# Side chain by side chain: a minibinder for an ArnR1-like protein

The target is an ArnR1-like winged helix-turn-helix domain-containing protein from a Desulfurococcaceae archaeon.

Target sequence: MMKRCIHDVVYDILLSITNAGRPLKSRVCLASNLPLDRCERLLKVMEEYGLIYSRIIEGRRVYVLTERGYQYMGIYESLRDIFPLHYKPT

Starting binder: ETIRILKAKLRFLLNRLERLLNYAERAERIEAELVRQMENTLKQIERVEEELRAKGELDEESVRRARRYKKRYRRVYARYRRDQRRA

Structure prediction before any mutation:
């Protein structure tokens, strides 16, 4: 059985944002497979480190990747290609 | 999405497609999942290119890079189809 490290979870969140038409907090956190409170804390840290930012659209918080967010995803995918770790997709 | 973010997205997608192509070209047998990933990536590239072109911000280097990768993909896809017929 494999467990995700923090970088796997961050990547899963970033990927869910890029794939969603409307990346609401609830949708993003569902895709993370984290308890809501942990997901919310992680999203805040990711925003503080500039991987994502949020906007309020129609009263709901949605997330958008930054340049650093796309850089993070690219680096993650490059590492996975070099050393494919066994992990569970979300 | 801002122009700066769209350009970062395009760079990311082009890099992803290159890695997928490199893997496919070296693989003894190309799997259906790999083909699906390359096709999805190509579709996303086309959408981002369309957005940037509409904003007058699509650079020629990115266009040439995407064109080269599409040519490589066609060869990979042809090999994939041949392998399927033999299976």
């Amino acid at each position: 059985m494999m467990k995700r490290c923090i970088h796997d979870v961050v990547y899963d969140i970033l990927l869910s944002i890029t794939n969603a038409g409307r990346p609401l907090k609830s949708r993003v956190c569902l895709a993370s497979n984290l308890p809501l409170d942990r997901c919310e804390r992680l999203l805040k840290v990711m925003e503080e480190y500039g991987l994502i930012y949020s906007r309020i659209i129609e009263g709901r918080r949605v997330y958008v990747l930054t340049e650093r967010g796309y850089q993070y995803m690219g680096i993650y995918e490059s590492l996975r290609d070099i050393f494919p770790l066994h992990y569970k997709p979300t | 999405e801002t122009i700066r973010i769209l350009k970062a997205k395009l760079r990311f997608l082009l890099n992803r497609l290159e890695r997928l192509l490199n893997y496919a070209e070296r693989a003894e047998r190309i799997e259906a999942e790999l083909v699906r990933q390359m096709e999805n990536t190509l579709k996303q590239i086309e959408r981002v290119e369309e957005e940037l072109r509409a904003k007058g911000e699509l650079d020629e280097e990115s266009v040439r890079r995407a064109r080269r990768y599409k040519k490589r993909y066609r060869r990979v896809y042809a090999r994939y189809r041949r392998d399927q017929r033999r299976a």

Every structure and every effect on binding described here is a computer prediction, not a measurement.

## 1. Position 44

The first mutant puts asparagine in place of the binder's Gln44, and predicted affinity increases. On helix 2, glutamine has no lasting contact with the target, whereas asparagine hydrogen-bonds to target Asn19, probably because the shorter side chain positions its amide better. Binder Arg16 also gains a hydrogen bond to target Tyr11. Asn44 is carried forward.

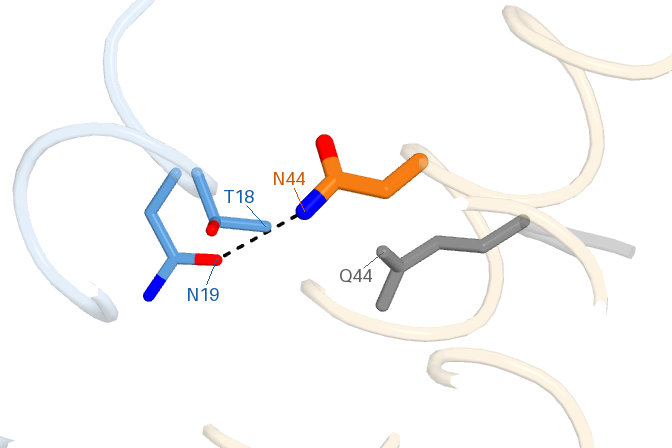
Asparagine (orange) in place of Gln44 (gray), with target Thr18 and Asn19 (blue). These views use one predicted model apiece and draw its polar contacts as dashes; a bond that most other predictions lack is treated as absent in the text.

## 2. Positions 5, 16, 20 and 34

With methionine in place of Ile5, alanine in place of Arg16, arginine in place of Leu20 and tyrosine in place of Leu34, the binder is predicted to bind far more weakly. No reliable bound arrangement emerges. One suspect is Ala16, on helix 1, which cannot reproduce arginine's bonds to target Tyr11 and Glu77. All four replacements are dropped.

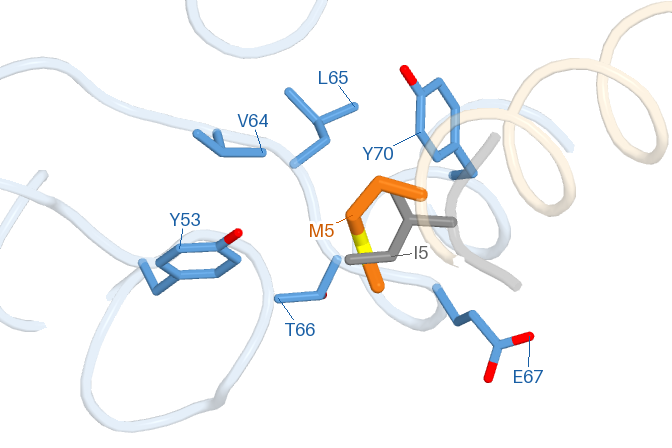
Methionine in place of Ile5, with target Tyr53, Leu65, Glu67 and Tyr70.

## 3. Positions 8, 12, 19 and 23

Helix 1 receives isoleucine in place of Ala8, leucine in place of Phe12, aspartate in place of Arg19 and tryptophan in place of Tyr23. Predicted affinity decreases sharply, and the binder's placement becomes uncertain. Phe12 loses the ring that lies against target Tyr70 and Met73, while Asp19 would bring negative charge toward target Glu77 and Asp81. Either could hurt, and nothing is kept.

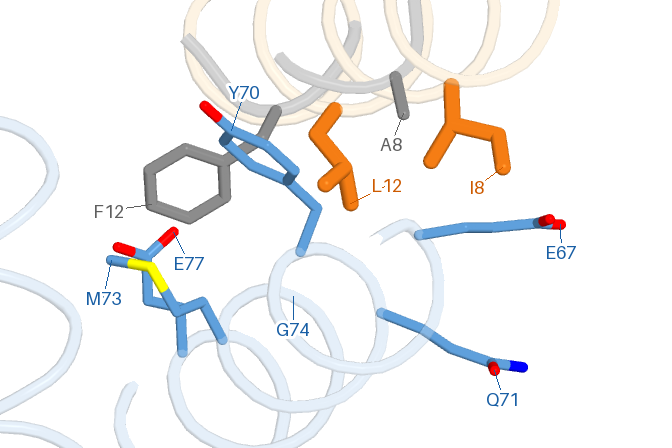
Leucine in place of Phe12 and isoleucine in place of Ala8, with target Glu67, Tyr70 and Met73.

## 4. Positions 9 and 16

Isoleucine in place of Lys9 and tyrosine in place of Arg16 make binding much less likely, by the model. In the best design so far, Lys9 rests against target Tyr70 and Arg16 forms a salt bridge with target Glu77. Removing both positive charges may suit this acidic surface poorly, but the discarded mutant yields no trustworthy complex to inspect.

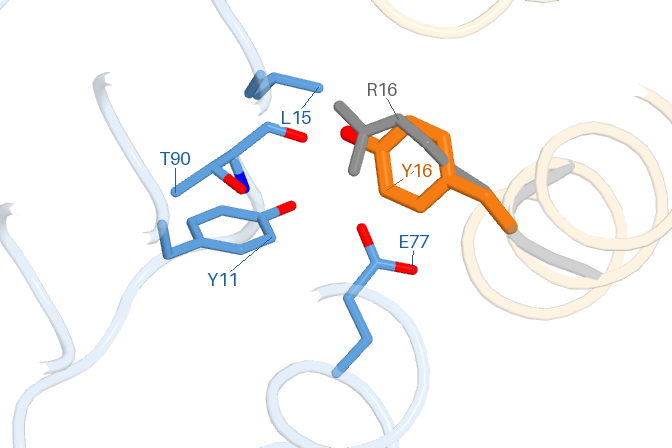
Tyrosine in place of Arg16, overlaid on the earlier pose, with target Tyr11, Leu15 and Glu77.

## 5. Positions 16 and 33

This mutant has histidine in place of Arg16 and serine in place of Glu33, and it is predicted to bind more tightly. Histidine gives up arginine's salt bridge and its reach to target Tyr11 and Leu15, but its compact polar ring lies against target Glu77 and hydrogen-bonds to it. On helix 2, Ser33 meets target Thr90, where glutamate had no regular partner. Binder Phe12 also trades target Gly74 for Leu15. Either replacement could explain the gain, and both are kept.

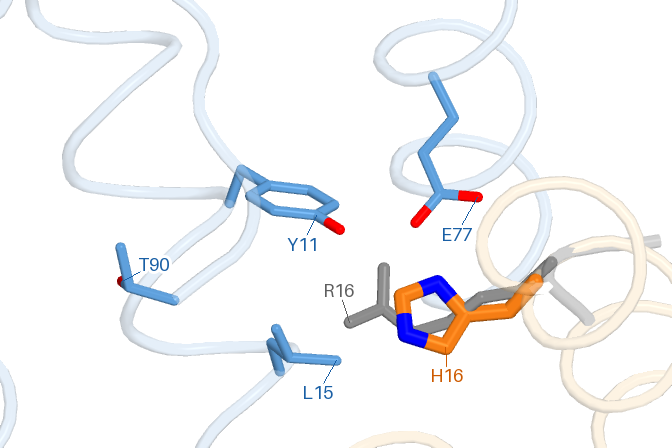
Histidine in place of Arg16, with target Tyr11, Leu15, Glu77 and Thr90.

## 6. Positions 8 and 12

With valine in place of Ala8 and alanine in place of Phe12, predicted affinity decreases steeply. The model cannot place this mutant with confidence, and it is set aside. Alanine is probably too small to cover target Leu15, Tyr70, Met73 and Glu77 as Phe12 does, and valine may crowd the spot where Ala8 meets target Glu67 and Tyr70.

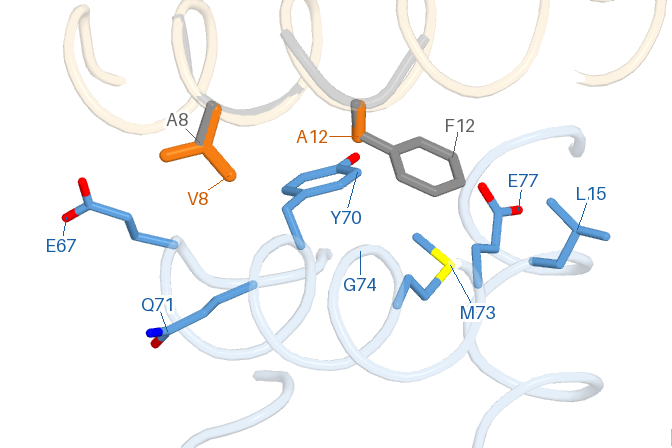
Alanine in place of Phe12 and valine in place of Ala8, overlaid on the earlier pose, with target Glu67, Tyr70 and Met73.

## 7. Positions 1 and 12

Next come lysine in place of Glu1 and leucine in place of Phe12. The mutant is much less likely to bind, by the model, and is dropped with no dependable complex. Glu1, at the binder's tip, only grazes target Val64, so suspicion falls mainly on losing the well-surrounded Phe12 ring.

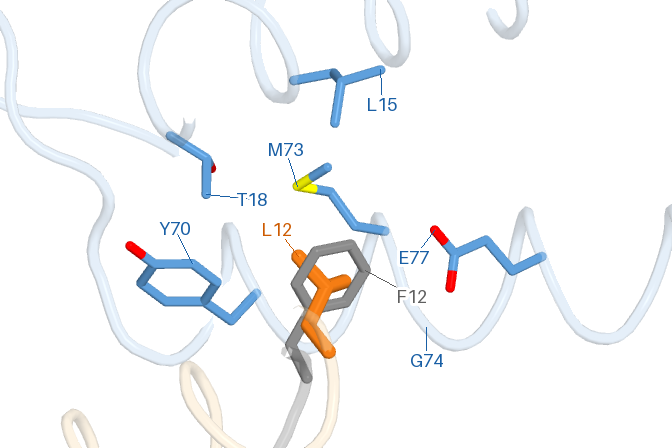
Leucine in place of Phe12, with target Leu15, Tyr70, Met73 and Glu77.

## 8. Positions 9 and 12

A binder with isoleucine in place of Lys9 and glutamate in place of Phe12 is predicted to bind far more weakly. Both original residues touch target Tyr70, while the new contacts are unresolved. Glutamate would put a charge on a largely nonpolar patch beside target Glu77, which is plausibly costly. Neither replacement stays.

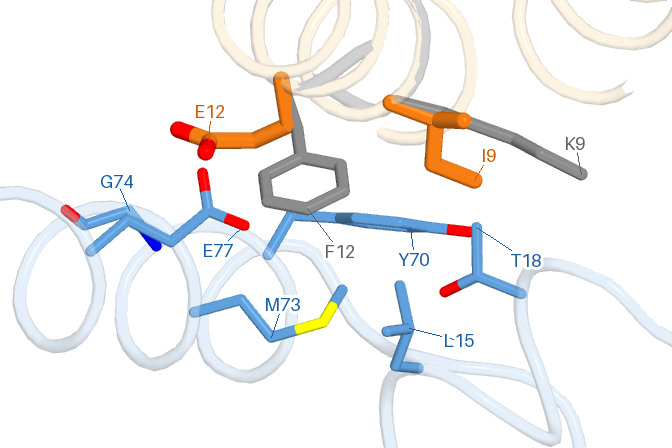
Glutamate in place of Phe12 and isoleucine in place of Lys9, overlaid on the earlier pose, with target Tyr70, Met73 and Glu77.

## 9. Position 12

Leucine in place of Phe12 now comes alone, and predicted affinity decreases greatly. No convincing complex forms, so Phe12 stays. Leucine is hydrophobic too, but apparently cannot match a broad, flat ring across target Leu15, Tyr70, Met73 and Glu77. This replacement could be enough to explain mutants 3 and 7, though that does not clear their other changes.

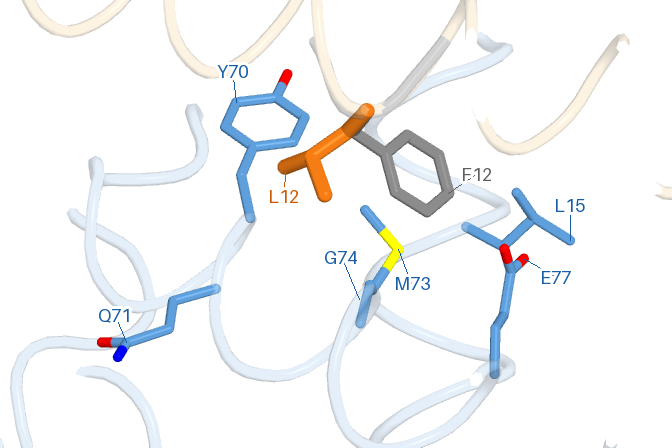
Leucine in place of Phe12, overlaid on the earlier pose, with target Leu15, Tyr70 and Met73.

## 10. Positions 12 and 19

With tyrosine in place of Phe12 and proline in place of Arg19, the design is less likely to bind, by the model. Tyr12 keeps most of the ring's contacts and hydrogen-bonds to target Glu77. Pro19 merely brushes target Asp81, losing arginine's salt bridges to Glu77 and Asp81 and its hydrogen bond to Ser78. The binder shifts, and its Asn40 loses a hydrogen bond to target Asn19. Proline, which also strains helices, is the likelier cause, but both are dropped.

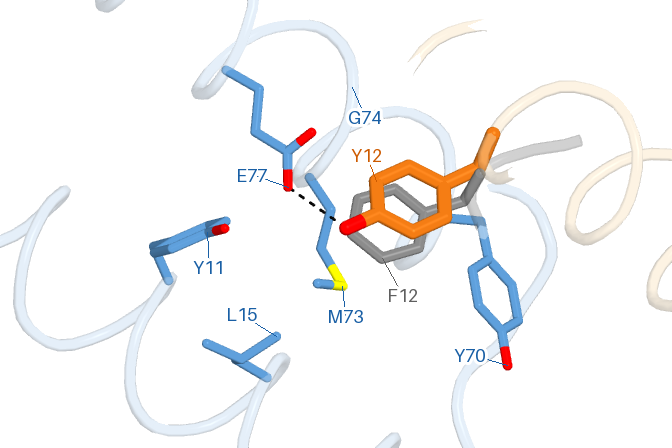
Tyrosine in place of Phe12, with target Tyr70, Met73, Gly74 and Glu77.

## 11. Positions 1, 4, 12 and 23

This mutant carries glutamine in place of each of Glu1, Phe12 and Tyr23, plus methionine in place of Arg4. Predicted affinity decreases markedly, with no clear binding mode, and the set is discarded. Losing Phe12 may suffice, but the mutant also forfeits Arg4's salt bridge to target Glu67 and the Tyr23 ring that leans on target Pro89.

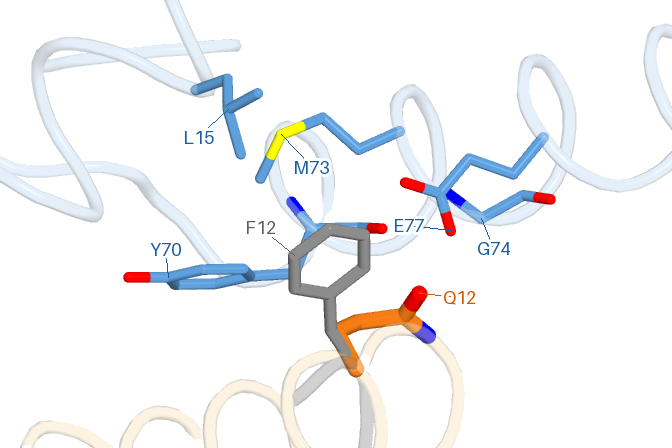
Glutamine in place of Phe12, overlaid on the earlier pose, with target Tyr70, Met73 and Glu77.

## 12. Positions 1, 8, 23 and 44

Tyrosine in place of Glu1, phenylalanine in place of Ala8, threonine in place of Tyr23 and arginine in place of Asn44 give a mutant predicted to bind much more weakly. Tyr1 settles against target Val64, but Phe8 loses target Tyr70 and Thr23 loses target Pro89. Arg44 touches target Asn19 and bonds to its backbone, while hydrogen bonds from binder Arg19 to target Ser78 and binder Asn40 to target Asn19 disappear. These scattered losses may add up, and nothing is retained.

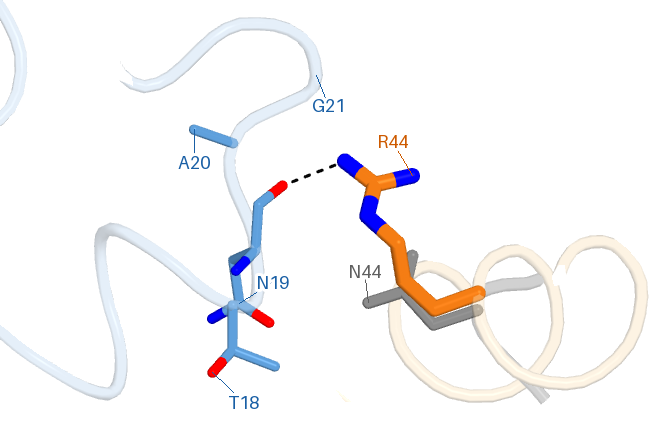
Arginine in place of Asn44, with target Thr18, Asn19, Ala20 and Gly21.

## 13. Positions 40, 46, 64 and 85

With glutamine in place of Asn40, aspartate in place of Glu46, glutamate in place of Arg64 and alanine in place of Arg85, predicted affinity increases. On helix 2, Gln40 nestles against target Asn19 where asparagine made a hydrogen bond. The other positions, on helices 2 and 3, have no persistent target contact before or after. The contacts do not explain the gain. All four join the best design so far.

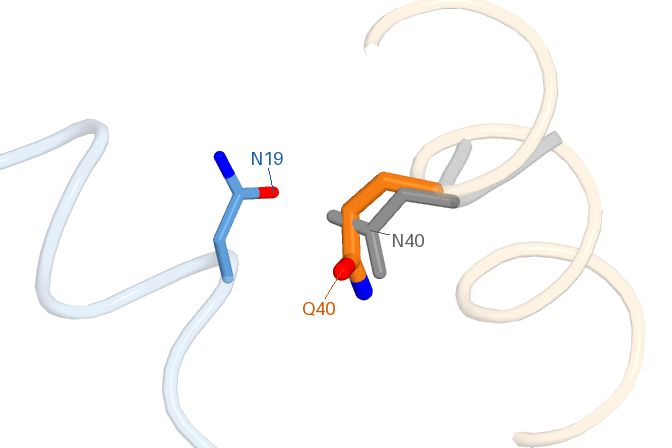
Glutamine in place of Asn40, with target Asn19.

## 14. Position 12

Isoleucine in place of Phe12 leaves the design far less likely to bind, by the model. It still reaches target Tyr70 and Met73, but not Glu77. The binder moves: its Ile5 and Lys9 gain contacts, while Ala8 parts from target Glu67 and His16 from target Glu77. The ring seems to help seat the whole helix, and Phe12 remains.

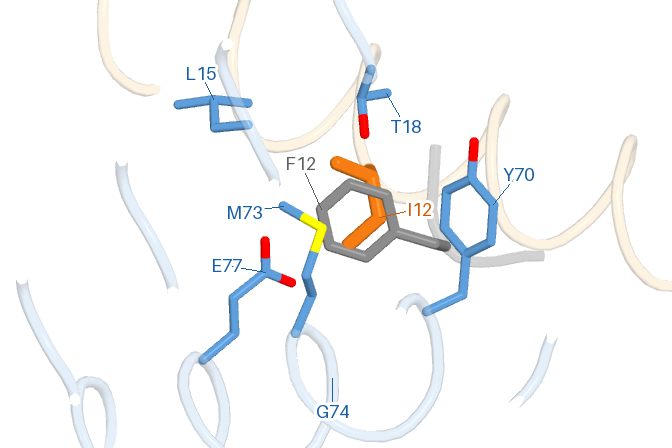
Isoleucine in place of Phe12, with target Tyr70, Met73 and Glu77.

## 15. Position 20

With aspartate in place of Leu20, the binder is predicted to bind more weakly. Leucine, on helix 1, sits against target Pro89, and aspartate loses that contact. A short, charged side chain is presumably a poor partner for proline's nonpolar ring, so Leu20 stays.

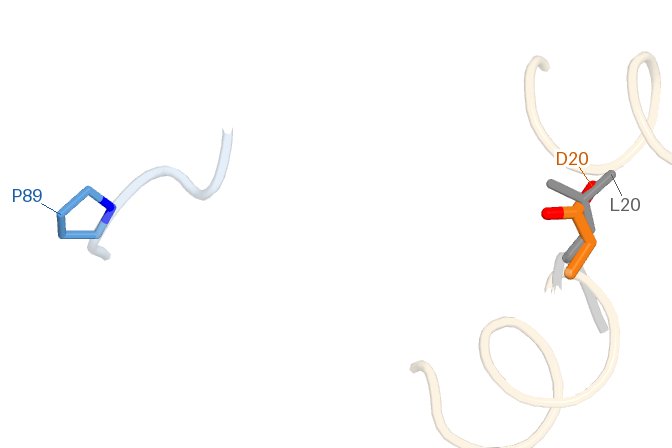
Aspartate in place of Leu20, with target Pro89.

## 16. Position 33

Proline in place of Ser33 leaves predicted affinity essentially unchanged. Serine by now only skims target Pro89 and Thr90, and proline's closer contact with Thr90 brings no clear benefit. Ser33 is retained.

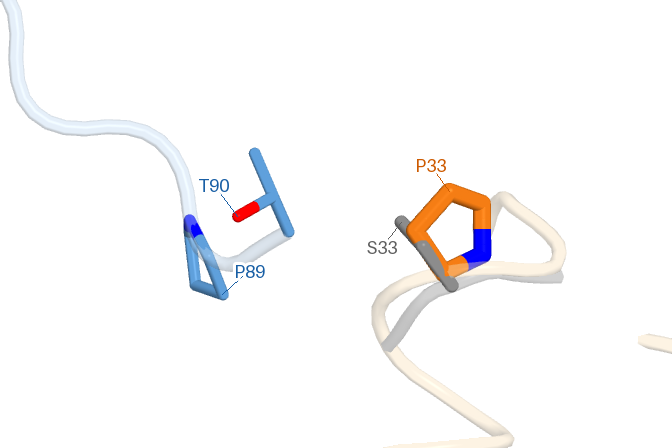
Proline in place of Ser33, with target Pro89 and Thr90.

## What this target wants from a binder

The best design overall is mutant 13, predicted to bind far more tightly than the starting binder. It carries His16, Ser33, Gln40, Asn44, Asp46, Glu64 and Ala85.

Final binder: ETIRILKAKLRFLLNHLERLLNYAERAERIEASLVRQMEQTLKNIDRVEEELRAKGELDEESVERARRYKKRYRRVYARYRRDQARA

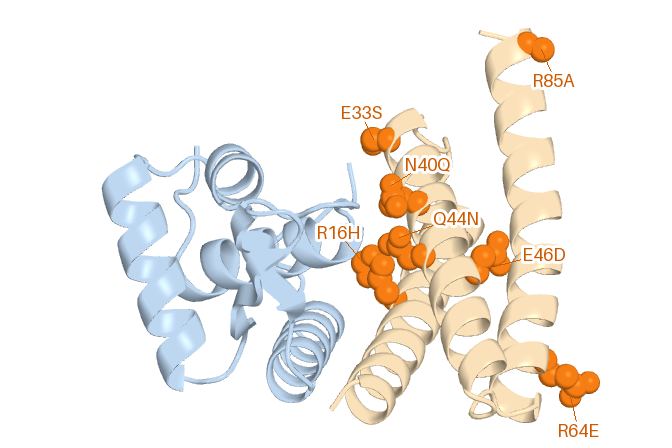
The final complex, with the target pale blue, the binder pale orange and side chains that differ from the start as orange spheres.

The predictions favor a binder helix laid along the target's Glu67 to Asp81 stretch, with phenylalanine at binder position 12 against target Tyr70, Met73 and Glu77. Around it, the favored design has small Ala8 and long Lys9 beside target Tyr70, and polar partners for the target's acids: Arg4 for Glu67, His16 for Glu77, and Arg19 for Glu77 and Asp81. These flanking preferences are less certain, since none of those positions was changed alone.

Farther out, the predictions favor nonpolar contact with target Pro89, supplied by binder Leu20 alongside Tyr23, Leu34 and Gln37. Near target Asn19 they favor amides, most clearly binder Asn44.

They argue against leucine or isoleucine at binder position 12, and against aspartate at 20. Combined replacements also counsel caution with small or nonaromatic polar residues at 12, extra bulk at 8, and aspartate or proline at 19.